Design review of a minibinder against a Cytophagales DUF2383 domain-containing protein

Target sequence: MKTNERVVSILNDLIRTNLDRIKGYQKAAEEIKDTTDFEIKTIFIQMAEDSRNYKSALTDAVIRLGGEPAKDTSAAGDIYRAWMDVKSTFSSDDVLAALQLCEFGEDRALESYKDALSENFEWPVGVKNIVENQRKSIKASHDTIKTYRDQYAHAH

Starting binder, 90 residues: SKDEYLRRLVREFWEVLQKMFEAIKKQGKKYAKEFGKVFDYLKEAAKALKKRDPAKVRELFSKVAEILEKHLGPYVPEEVFNRMREVIAQ

Predicted starting complex, target first:
């Protein structure tokens, strides 16, 4: 496989990762009904918006490389969101469940970025920096979600 | 109680399902149709949980497990599938 084809394939995996994040955080935000939890809801909405920006940057890179940007979520992400329905149906605490599932989803997103950055090829100019910066931002997002989960679990 | 049983069943099934997500991700394109069935069964399981129907929940989790074991067997340690069967059988 030519280097550009490998890079496009890897960037498309990250586009799918961000589509999964967008839909996962949108669904998690919809589960927050109580105004006392709207700070958590706002964070979920911001995380979805961050992934829209990450997806846009990755899409631009794919187009510059002559590739076709991914348009669909992954099968794993679809199964994960179906599981959110299972969890929310009988969870004694929907907010805690949403935080736990989002933390898991962030772990999966970080693994996807780690896998992409572990590839042994010469990256096109500036593309590796885009991916590295997004990984750092998603790490910060993960740590934010984990902190809210731990604080929420302690208070409830 | 029925609620305690269902909460434990879902918790333990999730713990097993988590261990398979890297394999589901890696095999997702190859088995997209079969994983679409996993998605459908999980949606049905959510409905059965609303109705507090443990037998139906176990049936649907068994169908999920059967698809996952059939298609992820080479990629997931056997002990994960053994644990999944134990969870469903309890």
């Amino acid at each position: 496989m030519k280097t550009n084809e490998r890079v496009v394939s890897i960037l498309n995996d990250l586009i799918r990762t961000n589509l999964d994040r967008i839909k996962g955080y949108q669904k998690a935000a919809e589960e927050i009904k109580d105004t006392t939890d709207f700070e958590i809801k706002t964070i979920f909405i911001q995380m979805a918006e961050d992934s829209r920006n990450y997806k846009s940057a990755l899409t631009d890179a794919v187009i510059r490389l002559g590739g076709e940007p991914a348009k669909d979520t992954s099968a794993a992400g679809d199964i994960y969101r179906a599981w959110m329905d299972v969890k929310s149906t009988f969870s004694s605490d929907d907010v805690l469940a949403a935080l736990q599932l989002c933390e898991f989803g962030e772990d999966r997103a970080l693994e996807s970025y780690k896998d992409a950055l572990s590839e042994n090829f010469e990256w096109p100019v500036g593309v590796k920096n885009i991916v590295e910066n997004q990984r750092k931002s998603i790490k910060a997002s993960h740590d934010t979600i984990k902190t809210y989960r731990d604080q929420y679990a302690h208070a409830h | 109680s029925k609620d305690e049983y269902l909460r434990r069943l879902v918790r333990e099934f999730w713990e097993v399902l988590q261990k398979m997500f890297e394999a589901i991700k890696k095999q997702g394109k190859k088995y997209a149709k079969e994983f679409g069935k996993v998605f459908d069964y999980l949606k049905e399981a959510a409905k059965a949980l609303k109705k507090r129907d443990p037998a139906k929940v176990r049936e649907l989790f068994s169908k999920v497990a059967e698809i996952l074991e059939k298609h992820l067997g080479p990629y997931v340690p056997e002990e994960v599938f053994n644990r999944m069967r134990e969870v469903i059988a309890q």

The site on this DUF2383 domain-containing protein is mostly helical. Target residues A76, I79, Y80, A82, W83, V86, L101 and F104 form a largely nonpolar surface that extends to F90 in a loop, bordered by charged residues including D85, K87, R108, E111 and D115. The binder meets it mainly with its long first helix, joined by F61 from its second. All structures and binding effects described here are computed predictions, not measurements.

Each step makes its changes in the parent, meaning the best design so far. Changes are always to the binder, and target residues are marked as such.

Step 1. L42K is predicted to impair binding. In the starting design, this first-helix leucine rests against target A82 and W83. The lysine variant cannot be placed reliably on the target, so its contacts are unknown. The likely cost is putting a charge on a nonpolar patch, where it would give up water without finding a partner.

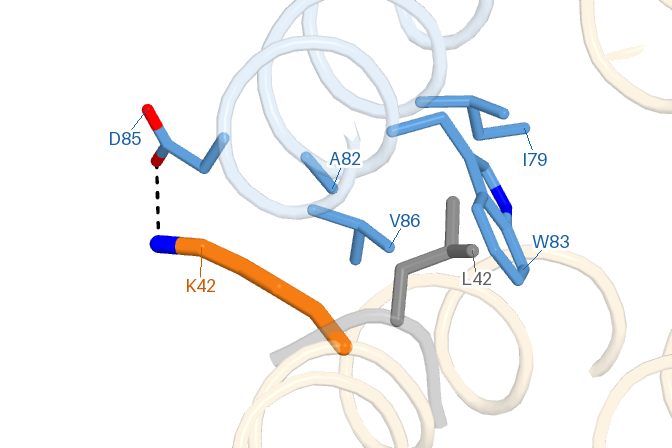
L42K, with the old side chain in gray, the new one in orange, and target I79, A82, W83, D85 and V86 in blue. Dashes in these pictures mark polar contacts in a single prediction; the text goes by what most predictions agree on, which may be fewer bonds.

Step 2. With L49S/F61W, the modelled interaction gets weaker. Binder L49, late in the first helix, lies against target V86 and F90, whereas serine touches target T89 and F90. Tryptophan at 61 keeps the phenylalanine's contact with target W83. Elsewhere, binder V10 reaches target K87 and binder F21 leaves target A76. Losing leucine's nonpolar bulk may matter, but the larger ring could also contribute.

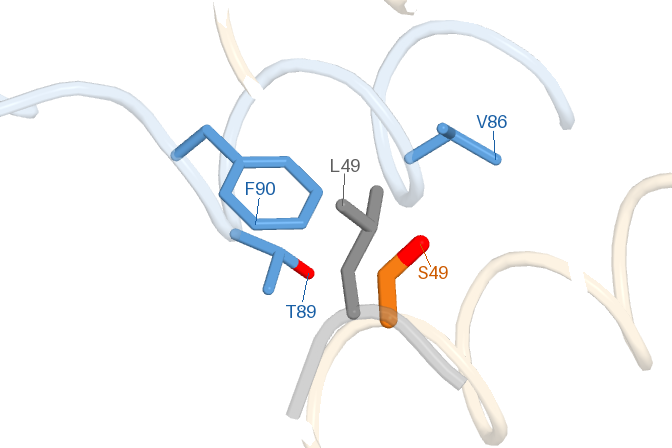
L49S beside target V86, T89 and F90.

Step 3. L42R/L49V comes out behind in the prediction. The parent's leucines cover target A82 and W83 from position 42, and target V86 and F90 from position 49. No dependable bound arrangement emerges for the variant. Arginine plausibly raises the same difficulty as lysine in step 1, while valine is shorter than leucine and less suited to a helix.

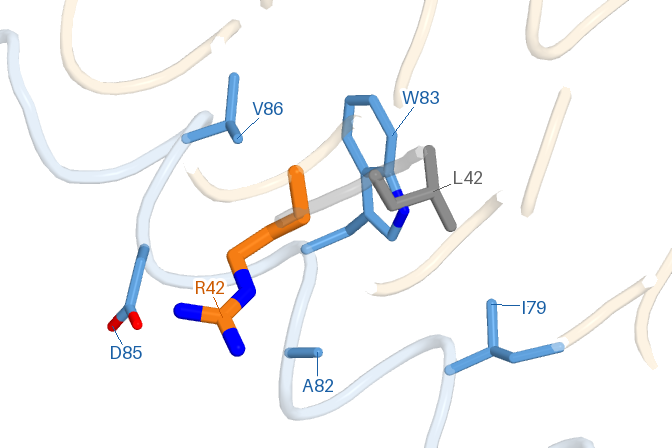
L42R among target I79, A82, W83 and V86.

Step 4. W14K/K43I is inferior by the score. Binder W14 spans target W83, L101 and F104, while binder K43 touches target A82 and forms a salt bridge with target D85. How the variant would dock is uncertain. Lysine cannot reproduce a broad aromatic face, and isoleucine cannot pair with an acid, so either change could carry a cost.

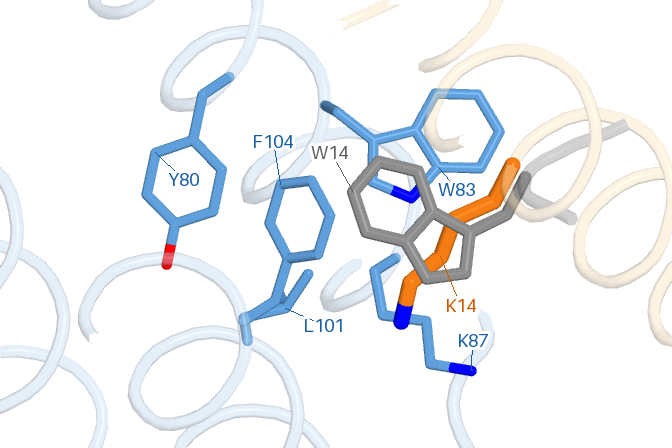
W14K, overlaid on the parent's pose, with target W83, L101 and F104.

Step 5. The prediction puts L42E/A45P behind the parent. An acid replaces the leucine that meets target A82 and W83, and the model settles on no trustworthy placement. Binder A45 has no consistent target contact, but proline lacks the backbone hydrogen that a helix uses for bonding and may distort the first helix.

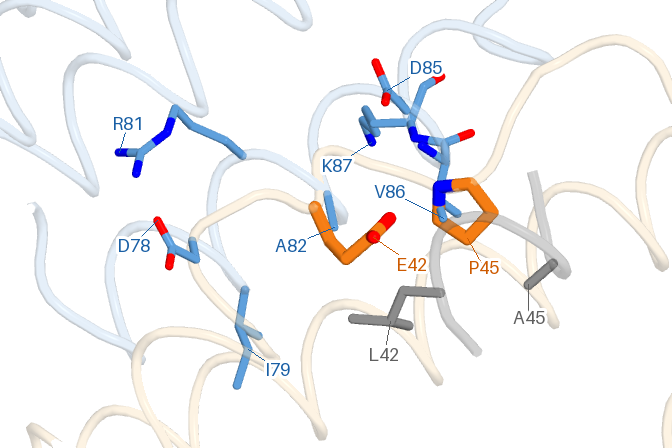
L42E/A45P, superimposed on the parent's pose, near target I79, A82, D85 and V86.

Step 6. L49E/F61V is predicted to impair binding severely. In the parent, L49 contacts target V86 and F90, and binder F61 contacts target W83. The variant's position is too uncertain to assign new contacts. Adding charge at one nonpolar contact while shrinking another probably undermines both. The starting design is still the parent.

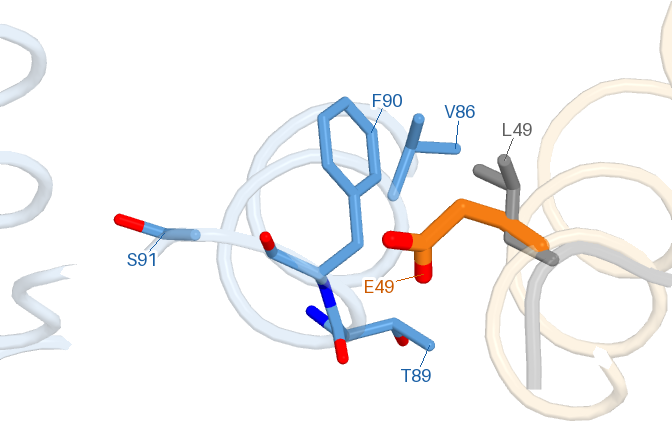
L49E, laid onto the parent's pose, with target V86, T89 and F90.

Step 7. K25E makes the modelled interaction stronger. The lysine, midway along the first helix, hydrogen-bonds to target S112 and pairs with target D115. Glutamate instead lies against target A76 and forms a salt bridge with target R108, which loses its bridge to binder E22. The arginine appears to be better served from position 25, a reminder that an existing salt bridge need not be the best one available. This variant becomes the parent.

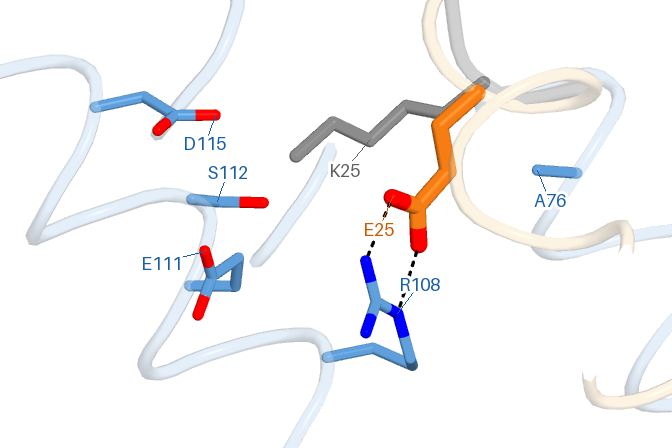
K25E with target A76, R108, S112 and D115.

Step 8. F39I/L42R is inferior to the new parent by the score. Isoleucine at 39 keeps the contacts with target D78 and A82 and adds target I79. Arginine at 42 retains target A82 but loses target W83. Binder V10 also shifts from target W83 to K87, and binder W14 trades target L101 and F104 for Y80 and M84. This rearrangement fits the idea that charge at 42 disturbs the nonpolar interface, although the share due to F39I is unknown.

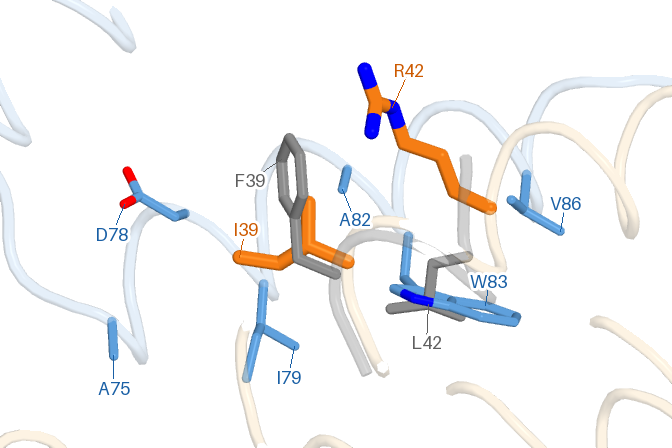
F39I/L42R facing target D78, I79, A82 and W83.

Step 9. E25K/R52K falls far behind in the prediction. The restored lysine at 25 hydrogen-bonds to target S112 but gives up target A76 and R108, and binder E22 resumes its bridge to that arginine. In a binder loop, R52 leans on target F90, while its lysine replacement makes no lasting contact. Undoing step 7 probably explains part of the drop, and the lost loop contact may add to it.

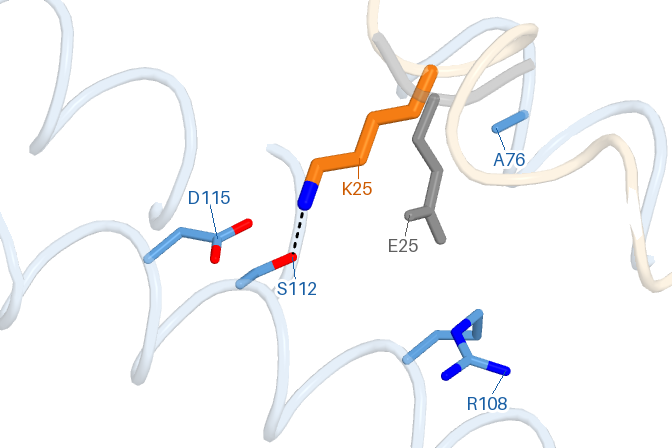
E25K near target A76, R108, S112 and D115.

Step 10. Q18K/F39A is predicted to improve binding. Lysine at 18 touches target F104, as glutamine does in the parent. Alanine at 39 keeps target D78 and exchanges target A82 for I79, while binder K43 loses its salt bridge to target D85. These contacts do not readily explain the gain, though alanine's preference for helices may help. Both changes are carried forward.

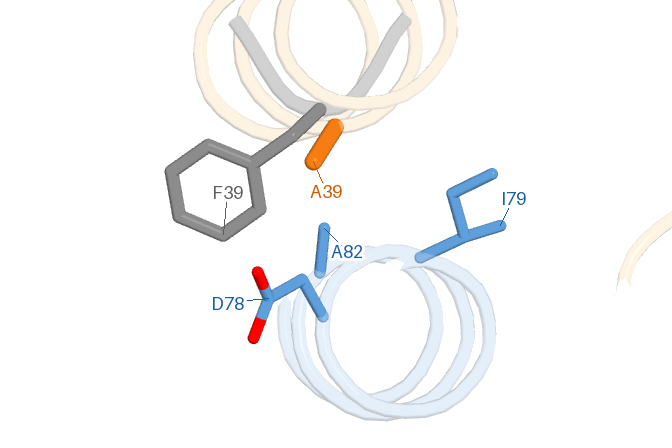
F39A beside target D78, I79 and A82.

Step 11. V38M/F61S weakens the modelled interaction. Methionine at 38 preserves valine's contact with target I79, but serine at 61 no longer engages target W83, and binder F35 comes away from target A75. Removing the second helix's aromatic support is a plausible cause, as is a local shift around the longer methionine.

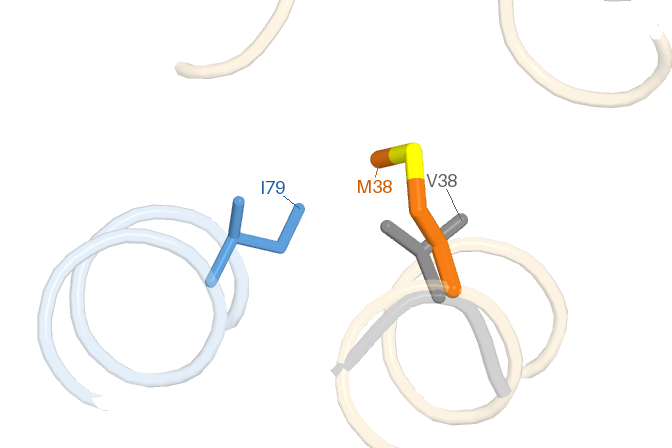
V38M next to target I79.

Step 12. By the score, E25D/K50R is inferior to the parent. Aspartate keeps the salt bridge to target R108 but lacks glutamate's close fit against target A76 and R108, and binder F21 now touches that arginine. At binder position 50, arginine only grazes target T89, where lysine sits against it. Side-chain length may therefore matter at 25 as well as charge, though K50R clouds the comparison.

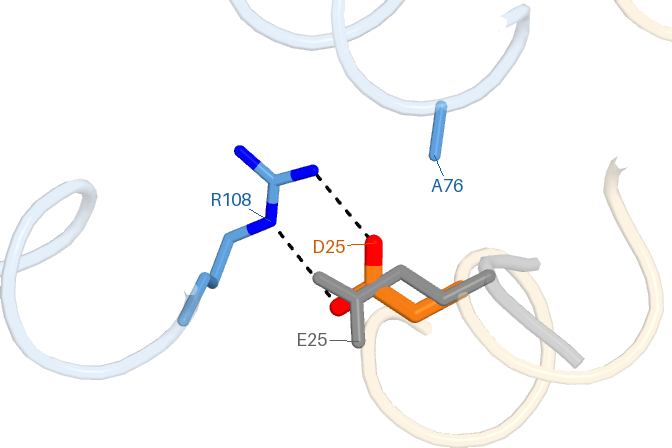
E25D with target A76 and R108.

Step 13. With F21Q/I24V, the modelled interaction becomes much weaker. Binder F21 nestles among target A76, I79, Y80 and F104. Of these, glutamine keeps only F104, and it also meets target R108. Valine at 24 still touches target A76. New hydrogen bonds, from binder R7 to the target F90 backbone and from binder E25 to target Y80, do not compensate. Loss of the ring's nonpolar packing is the likeliest explanation, but it is not tested alone.

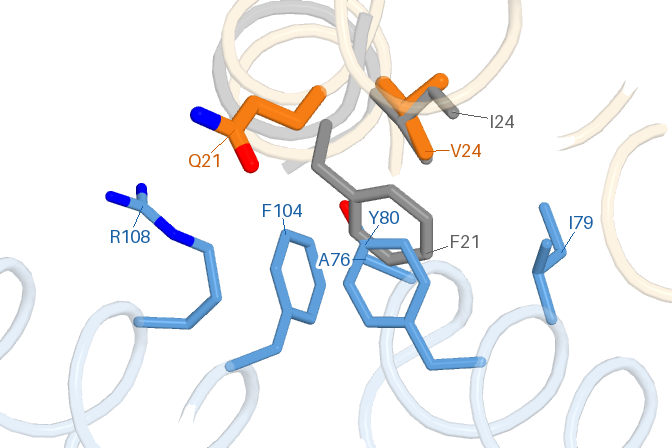
F21Q/I24V among target A76, I79, Y80, F104 and R108.

Step 14. V10R/I24D comes out far behind in the prediction. Binder V10 sits against target W83 and V86, whereas arginine touches target W83 and F90 and brings its positive charge near target K87. Aspartate at 24 hardly reaches target A76, the isoleucine's partner. Binder M20 gains target I79, but binder R7, E25 and F35 lose target F90, A76 and A75, respectively. Both changes put charge on nonpolar surface, and repulsion probably adds to the penalty.

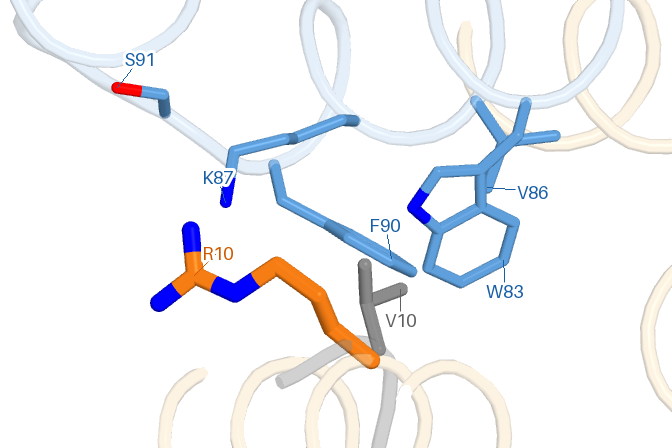
V10R near target W83, V86, K87 and F90.

Step 15. R11D/E22K is superior by the score. In the parent's first helix, R11 has no stable target partner and E22 only brushes target R108. After the charge reversals, binder D11 forms a salt bridge with target K87, and binder K22 forms one with target E111. Matching charges at the border of the site probably accounts for the gain, though neither change can be credited separately. Both pass into the parent.

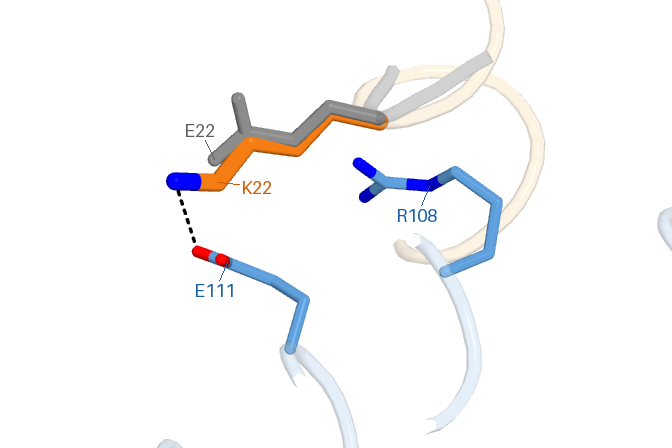
E22K beside target R108 and E111.

Step 16. K43Y leaves predicted binding essentially unchanged. The lysine touches target A82, and tyrosine keeps that contact while adding target D85. An extra contact brings no evident benefit here, which suggests a fairly tolerant position. The parent keeps K43.

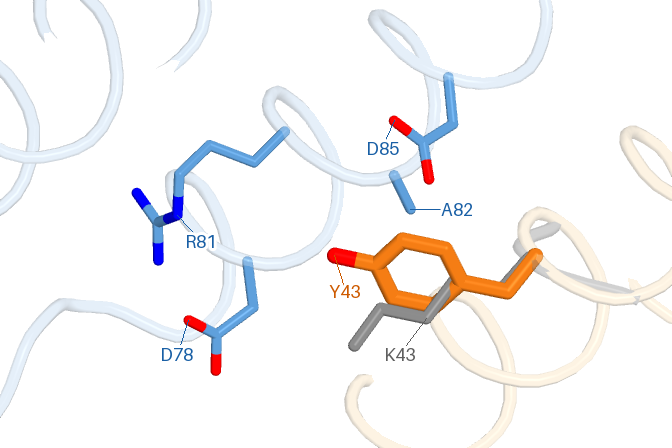
K43Y with target D78, R81, A82 and D85.

Step 17. L6I/L49F is predicted to impair binding. Both leucines, from opposite ends of the first helix's sequence, contact target F90. Isoleucine at 6 maintains that contact, but phenylalanine at 49 lies against target T89 instead. The larger ring may fit poorly beside the target loop, although a cost from the branched isoleucine cannot be excluded. Neither change is kept.

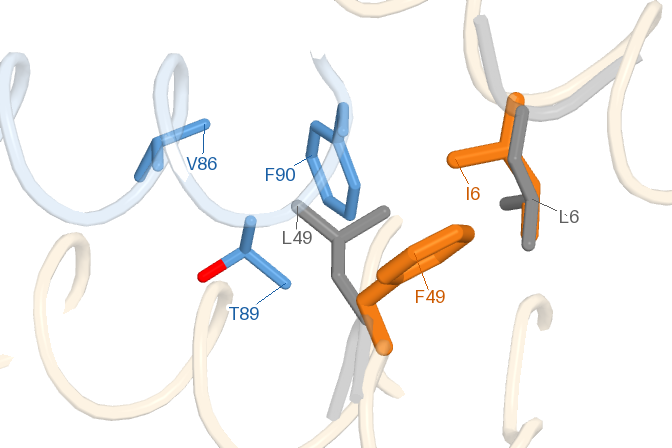
L6I/L49F near target V86, T89 and F90.

The best design overall is the one from step 15. It carries R11D/Q18K/E22K/K25E/F39A and comes out far ahead of the start in the prediction, with a confidently modelled interface.

Final sequence: SKDEYLRRLVDEFWEVLKKMFKAIEKQGKKYAKEFGKVADYLKEAAKALKKRDPAKVRELFSKVAEILEKHLGPYVPEEVFNRMREVIAQ

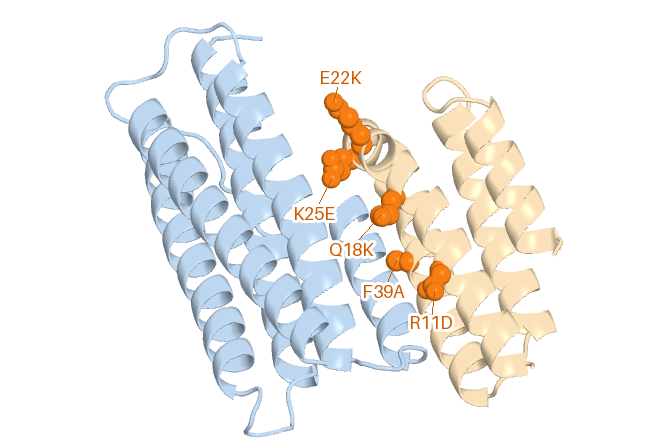
The whole final complex, with the target in pale blue, the binder in pale orange, and side chains that differ from the start as orange spheres.

Against this target, the predictions favor a continuous nonpolar face. Binder V10, F13, W14, L17, L42 and F61 gather around target W83. The aromatic W14 and F21 reach target F104, and binder F21, I24, F35 and V38 cover target I79. Binder L6, L49 and R52 help enclose target F90. The case for leucine over lysine at 42 rests on a single change, while support for aromatics at 14, 21 and 61 and aliphatic residues at 10, 24 and 49 comes from paired changes. Binder F13, L17 and F35 are untested.

Around that face, the predictions favor complementary charges: glutamate at 25 for target R108, aspartate at 11 for target K87, and lysine at 22 for target E111. Alanine suffices at 39 in combination with lysine at 18, and position 43 accepts lysine or tyrosine. The modelled results argue against charge at 10, 14, 24, 42 or 49, against replacing the rings at 21 and 61 with smaller or polar side chains, and against proline within the binding helix.